Researcher: What surface of the target does this binder cover?

Modeller: A mostly helical patch on a DUF1642 domain-containing protein from Enterobacterales, where acidic side chains lie among aromatic rings and asparagines. The 87-residue minibinder meets it with its first two helices. The structures and binding effects, however believable, are all computed rather than measured.

Researcher: The target sequence is: MERSMPKHLQIEMPDGSKWAVPVHVIAMNRAAYYAKNDGVSIEASLNNDTLPLFEADEFEIEDWAANNMNWEDVEHLAVCIGKGGSDYQEGWCNGEKKIIELPAA

The starting binder is: MSEIAKRHLLDRLEQLIDKVLEMPASDVRRLEKLLEHIDIKFGKVEENVGGIPEGLSEKMEAALEKLAEHVDPDKVRALAEKFEAFQ

A model of the two together, with the target as the first chain:
């Protein structure tokens, strides 16, 4: 049996940064939803429904993530794999600046 | 496709349709993405399920009408024709 590498859903945020969310997190979320819906264990739903579906059609991963999960639900598990933004030195030198007050940390 | 999988497929289609109906009309990028996902999911319904419930049919018609007002009408028309042919 070939050892598989963990799959991740790569997304690009508006600032150009790229993040990777483990597909297993998305799979567990779907499996939990349908386990409750179908009256079966999460493990059964995962292994007999969600994982085979995700293996057969990666669109199903993207669809479930985009339409049934929120960024705030997965942000803590996401790995930054590409820094967004551009030339930070250019921004430091030439960017618009304003002196503000922030709440005490 | 198992009966459970067919139920899931119809459930997913309905969830996407509900999102179109709930989405602010001004969120055109989101509506366009939902249209893309609905088109793909409906294609799977066409291939695997013999029919859709009347309530879901009515929701689909409402969603297509809303989509046609706010996103590229040619893309919506193609999906609407598939839906008409399926019924």
């Amino acid at each position: 049996m070939e050892r598989s590498m963990p799959k991740h859903l790569q997304i690009e945020m508006p600032d150009g940064s790229k993040w990777a969310v483990p597909v297993h997190v998305i799979a567990m979320n779907r499996a939990a939803y349908y386990a409750k819906n179908d009256g079966v264990s999460i493990e059964a739903s995962l292994n007999n429904d969600t994982l085979p579906l995700f293996e057969a059609d990666e669109f199903e991963i993207e669809d479930w993530a985009a339409n049934n999960m929120n960024w705030e639900d997965v942000e803590h598990l996401a790995v930054c794999i590409g820094k967004g933004g551009s030339d930070y030195q250019e921004g430091w030198c030439n960017g618009e600046k304003k002196i503000i007050e922030l709440p005490a940390a | 496709m198992s009966e459970i999988a067919k139920r899931h497929l119809l459930d997913r289609l309905e969830q996407l349709i509900d999102k179109v109906l709930e989405m602010p009309a001004s969120d055109v990028r989101r509506l366009e993405k939902l249209l893309e996902h609905i088109d793909i999911k409906f294609g799977k319904v066409e291939e695997n399920v013999g029919g859709i419930p009347e309530g879901l049919s009515e929701k689909m018609e409402a969603a297509l009408e809303k989509l046609a007002e706010h996103v590229d009408p040619d893309k919506v028309r193609a999906l609407a024709e598939k839906f008409e042919a399926f019924q």

What does H8V/K19H do to the binder?

Modeller: In helix 1, H8 rests against target Y34 and hydrogen-bonds to D38 and D49, while K19 lies against target N67 and bonds to its backbone. The pair is predicted to impair binding severely. No reliable pose emerges. Valine cannot make histidine's hydrogen bonds, which may contribute.

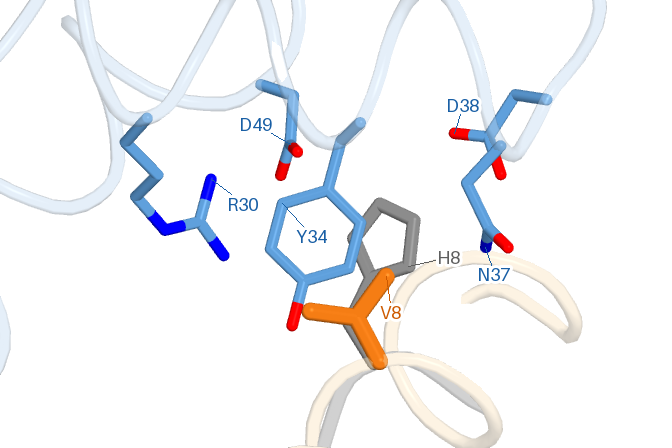
H8V is overlaid on the earlier pose near target Y34, D38 and D49, with the old side chain gray, the new one orange and target residues blue. These views use one predicted model apiece and draw its polar contacts as dashes; some don't hold up in repeat predictions, and the text doesn't count them.

Researcher: And R12K/G55K?

Modeller: R12 in helix 1 forms a salt bridge with target D63, leans on W64 and hydrogen-bonds to N68. G55 in helix 3 has no lasting target contact. This design comes out ahead in the prediction and becomes the working design. K12 keeps the same partners and K55 gains none, so the contacts don't explain the gain.

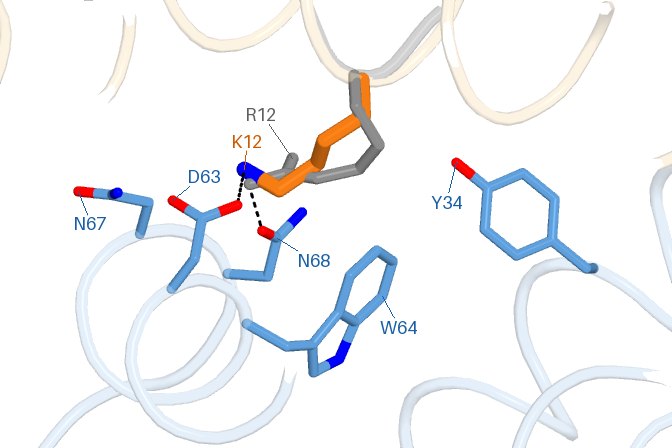
R12K is shown with target D63, W64 and N68.

Researcher: What about L16F/R30H?

Modeller: L16 in helix 1 sits against target N67, and binder R30 in helix 2 hydrogen-bonds to N67 and the backbone of target A66. Predicted binding diminishes sharply. F16 reaches target D63 and N67, but H30 disengages, binder K19 stops resting on N67, and binder H37 loses D63. Histidine may be too short, or the phenyl ring may displace its neighbors.

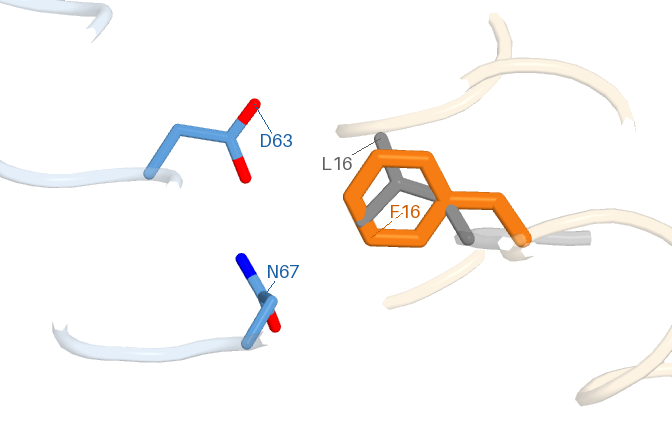
L16F appears beside target D63 and N67.

Researcher: How does R7T/I40S fare?

Modeller: R7 in helix 1 only grazes target D38 in the working design, and I40 in helix 2 rests on target F59. The design comes out behind in the prediction. T7 has no stable contact, while S40 still meets F59, though probably with less nonpolar surface to cover the ring.

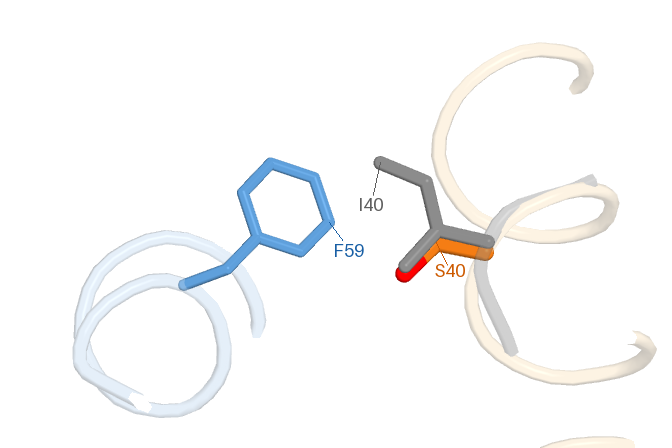
I40S is drawn with target F59.

Researcher: What happens with I4V/K19R?

Modeller: I4 in helix 1 brushes target D38, and K19 holds target N67. These edits are predicted to impair binding greatly. V4 remains marginal. R19 still lies against N67, but trades the backbone hydrogen bond for a salt bridge to target D63. Perhaps that acid draws arginine out of a useful position.

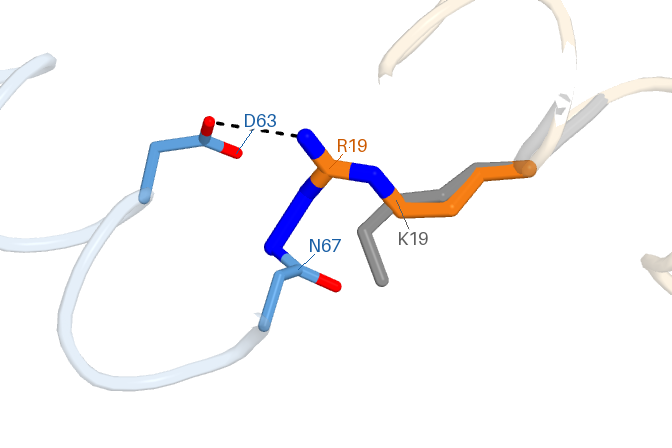
K19R is shown near target D63 and N67, with the old binder overlaid on the new pose.

Researcher: And H8R/R30K?

Modeller: H8 contacts target Y34, D38 and D49, and binder R30 bonds to target A66 and N67. The prediction puts this design far behind. R8 keeps Y34 and forms salt bridges with both acids, but sits near the target's own R30, which may repel it. K30 makes no lasting contact, suggesting that charge alone cannot replace arginine's reach and hydrogen bonding. Binder D11 also loses its bond to target Y33.

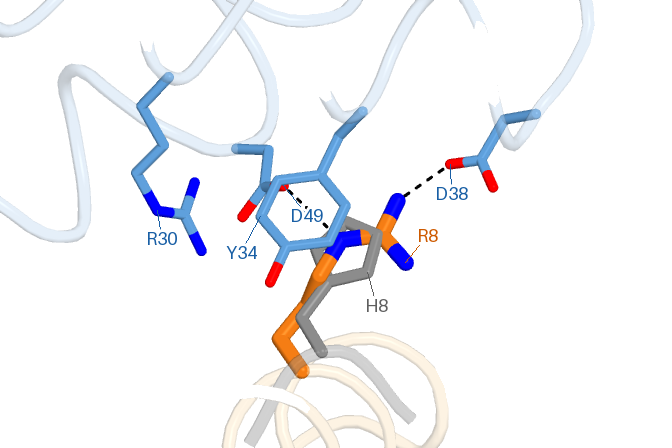
H8R appears among target R30, Y34, D38 and D49.

Researcher: What does K19M/K44E do?

Modeller: K19 engages target N67, while K44 in helix 2 pairs with target D57 and E60. Binding is predicted to diminish steeply, and the binder finds no dependable placement. Glutamate would face two like charges, and methionine cannot donate lysine's hydrogen bond, so either could be responsible.

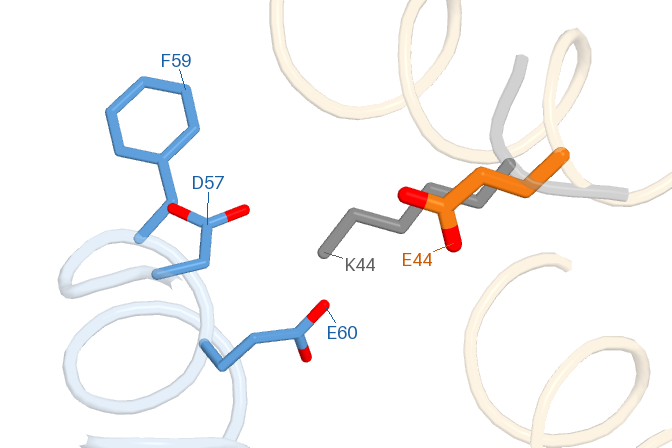
K44E is shown with target D57, F59 and E60.

Researcher: How about K12R/H37R?

Modeller: K12 contacts target D63, W64 and N68. H37 in helix 2 nestles against target F59 and D63 and hydrogen-bonds to D63 and N67. This pair falls far behind in the prediction. R12 keeps lysine's partners, but R37 only skims the surface, and binder D11 loses its bond to target Y33. The compact histidine ring probably fits where a long arginine cannot settle.

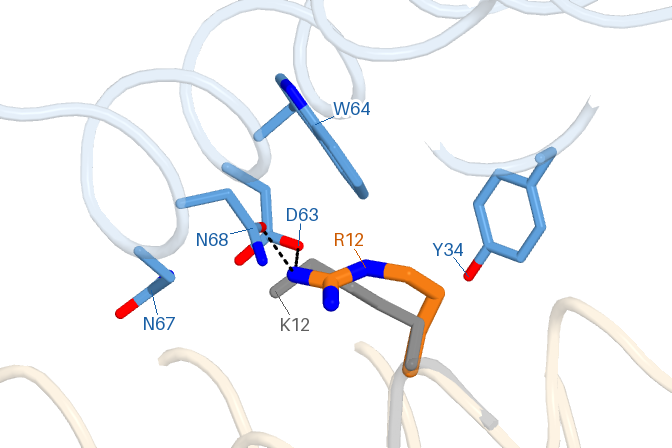
K12R is drawn beside target D63, W64 and N68.

Researcher: And I40P/K44R?

Modeller: I40 covers target F59, and K44 bridges to target D57 and E60. The edits are predicted to impair binding. P40 still meets F59, but R44 hardly reaches the acids. The lost salt bridges may matter, as may proline's tendency to distort a helix.

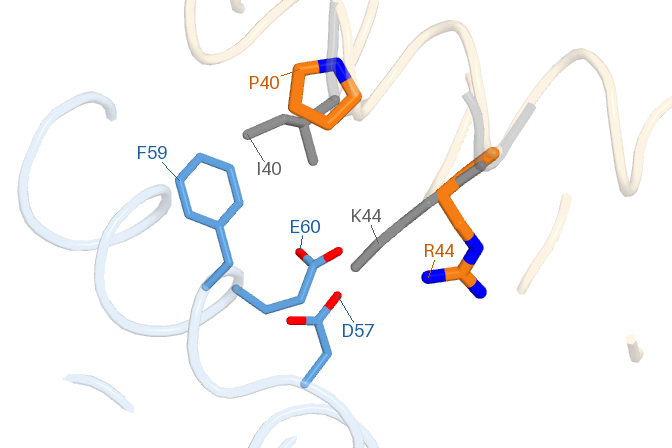
I40P and K44R appear with target D57, F59 and E60.

Researcher: What comes of K12R/K41M?

Modeller: K12 sits at target D63, W64 and N68, and K41 in helix 2 forms salt bridges with target E60 and D63. Modelled binding is heavily impaired. The pose changes, with R12 pairing with E60 and D63, and M41 lying against target L53 and E60. Removing the charge at binder position 41 may let R12 take over those acids and shift the binder.

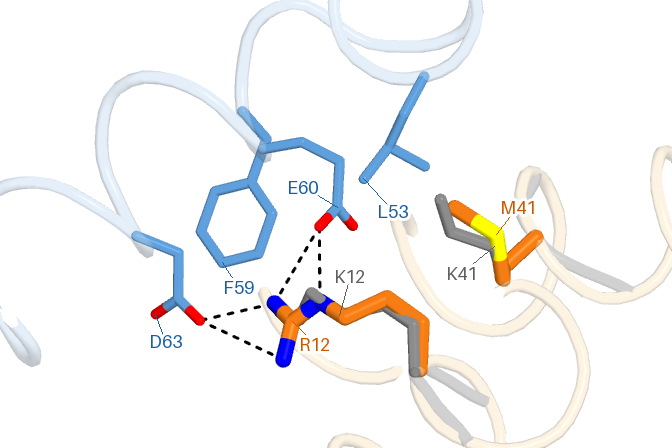
K12R and K41M are shown near target L53, E60 and D63, with the old binder overlaid on the new pose.

Researcher: What about R7W/K41R?

Modeller: R7 just brushes target D38, while K41 pairs with target E60 and D63. Together the edits are predicted to boost binding, and both join the working design. W7 lies against target Y34 and N37, R41 keeps both salt bridges, and binder K44 now also rests on target F59. The broad tryptophan ring plausibly buries more surface, though neither edit is tested alone.

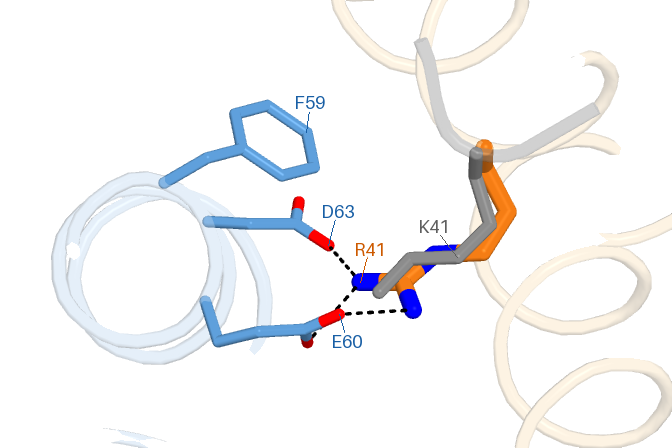
K41R is drawn with target F59, E60 and D63.

Researcher: How does L16A/L34M do?

Modeller: L16 rests on target N67, which L34 in helix 2 only grazes. The design lands far behind in the prediction. A16 loses contact, and M34 stays peripheral. Binder K19 no longer rests on N67, and binder K12 gives up target W64 and N68 while gaining a salt bridge to E60. Leucine at position 16 may be a spacer that keeps its neighbors aligned.

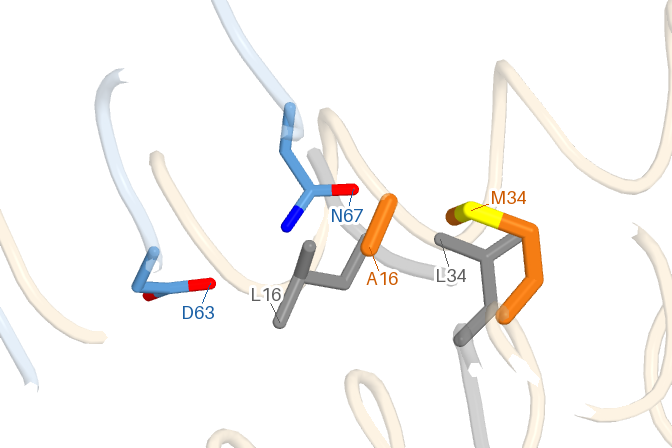
L16A and L34M appear near target D63 and N67.

Researcher: And D11V/R41H?

Modeller: D11 in helix 1 hydrogen-bonds to target Y33 and Y34, and R41 pairs with target E60 and D63. These edits are predicted to diminish binding greatly. V11 merely leans on Y34. H41 touches target F59 and hydrogen-bonds to D63, while binder K44 loses F59. The new contacts probably cannot repay the lost tyrosine bonds and salt bridges.

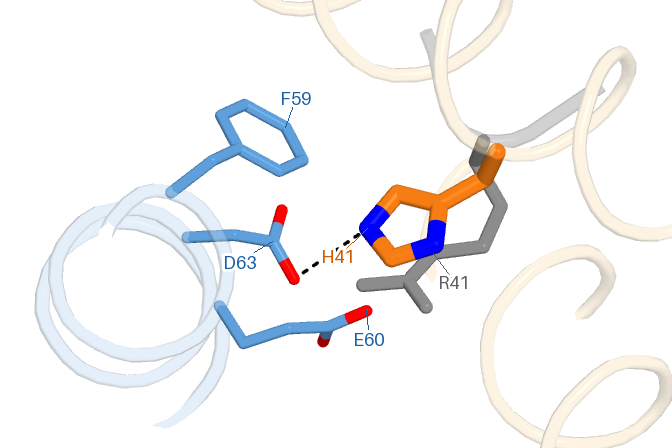
R41H is shown beside target F59, E60 and D63.

Researcher: What happens with I4Q/I40T?

Modeller: I4 lightly touches target D38, and I40 sits on target F59. Predicted binding is essentially unchanged, so the working design stays as it is. Q4 settles against D38 and T40 keeps F59. Threonine, branched like isoleucine, may preserve enough of the contact, or the two edits may offset each other.

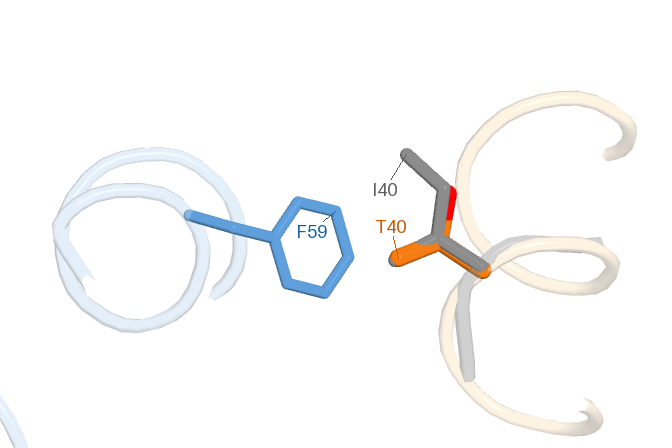
I40T appears next to target F59.

Researcher: And I4Q/K19L?

Modeller: I4 skims target D38, while K19 lies along target N67. The prediction leaves this design far behind, without a trustworthy pose. Since I4Q is tolerated alongside I40T, suspicion falls on K19L. A shorter, nonpolar leucine may suit the asparagine poorly.

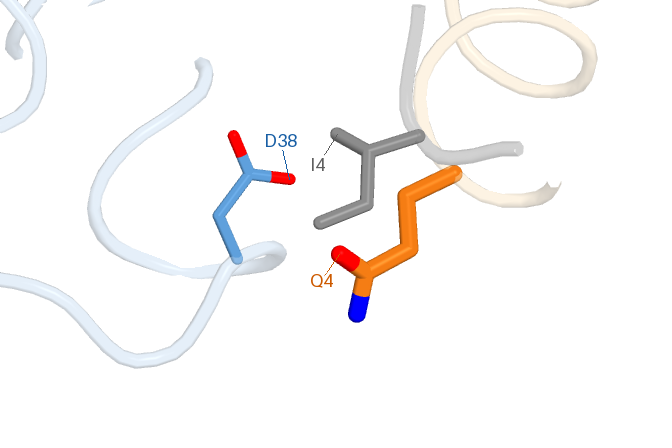
I4Q is overlaid on the earlier pose beside target D38.

Researcher: What does Q15G/R30E do?

Modeller: Q15 in helix 1 hydrogen-bonds to target Y33 and N68, and binder R30 to target A66 and N67. Binding is predicted to be badly impaired, and no clear arrangement emerges. Glycine removes the bonding side chain and may loosen the helix, while glutamate replaces a hydrogen-bond donor with an acid near an already acidic surface.

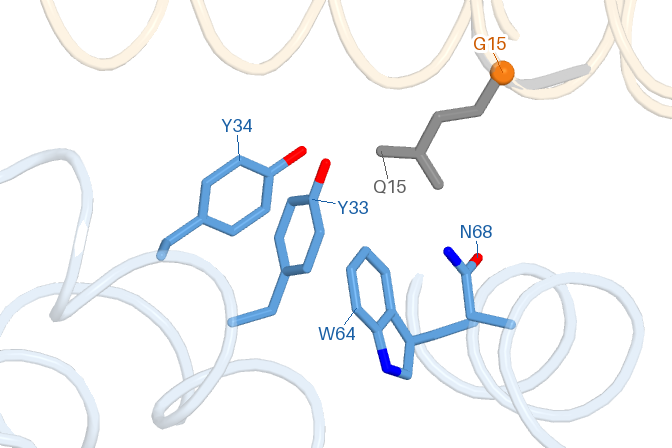
Q15G is overlaid on the earlier pose among target Y33, Y34, W64 and N68.

Researcher: How about D11F/R41T?

Modeller: D11 bonds to target Y33 and Y34, and R41 bridges to target E60 and D63. This design comes out far behind in the prediction. Its placement is uncertain, but phenylalanine cannot reproduce aspartate's hydrogen bonds and threonine has no charge, so both helices probably lose an anchor.

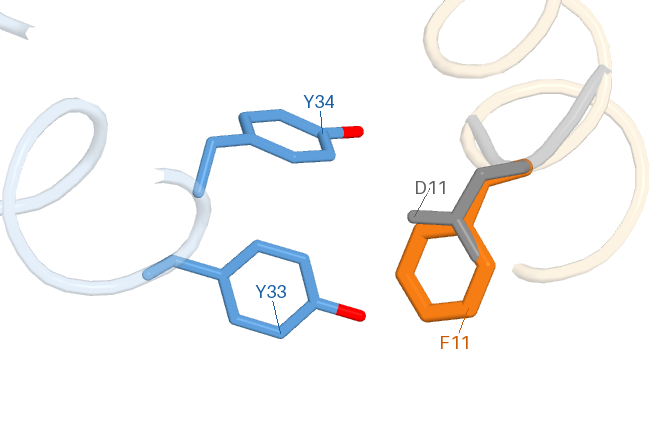
D11F is overlaid on the earlier pose by target Y33 and Y34.

Researcher: And D11S/R41Q?

Modeller: D11 and R41 hold those same target tyrosines and acids. The pair is predicted to diminish binding drastically, with no credible pose. Both replacements can form hydrogen bonds, which suggests that polarity alone is insufficient at one or both positions.

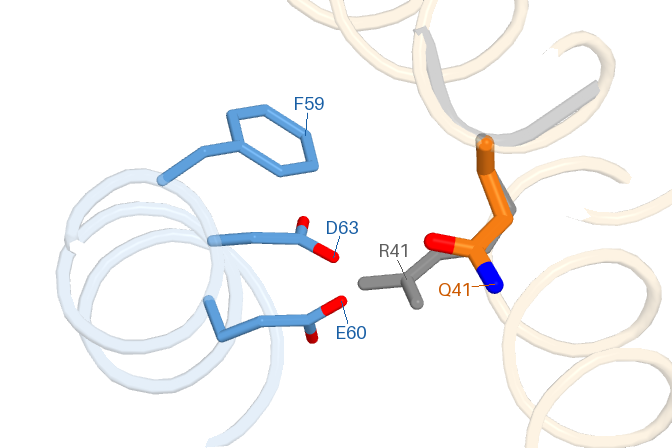
R41Q is overlaid on the earlier pose near target F59, E60 and D63.

Researcher: Which design is best overall?

Modeller: The one carrying R7W/R12K/K41R/G55K, which together are predicted to improve binding greatly over the start, with a confidently modelled interface. Its sequence is: MSEIAKWHLLDKLEQLIDKVLEMPASDVRRLEKLLEHIDIRFGKVEENVGGIPEKLSEKMEAALEKLAEHVDPDKVRALAEKFEAFQ

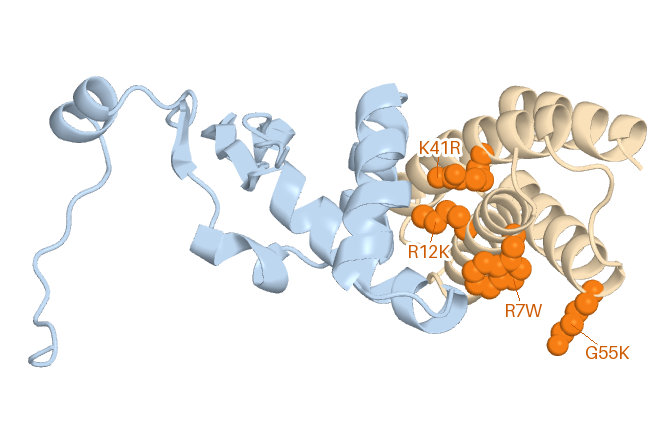
The whole final complex shows the target in pale blue and the binder in pale orange, with side chains that differ from the start as orange spheres.

Researcher: So what does this target want from a binder?

Modeller: On helix 1, the predictions favor tryptophan at position 7 against target Y34 and N37, and histidine at 8 bonding to target D38 and D49. Aspartate at 11 and glutamine at 15 supply hydrogen bonds around the target tyrosines. Lysine at 12 spans target D63, W64 and N68, while leucine at 16 and lysine at 19 lie against target N67.

On helix 2, they favor arginine at 30 for target A66 and N67, a compact histidine at 37, and arginine at 41 with lysine at 44 facing the target's acidic D57, E60 and D63. Position 40 covers target F59 with isoleucine, though threonine appears tolerable.

Because the edits come in pairs, these individual preferences are inferences. The predictions argue against removing or reversing the charges facing that acidic cluster, replacing binder D11 or K19, resizing binder L16, or putting proline or glycine into the contact helices. Nor does an acidic target welcome arginine everywhere: designs with it at binder position 8, 19, 37 or 44 all fall behind in the prediction, so a side chain's shape appears to matter along with its charge.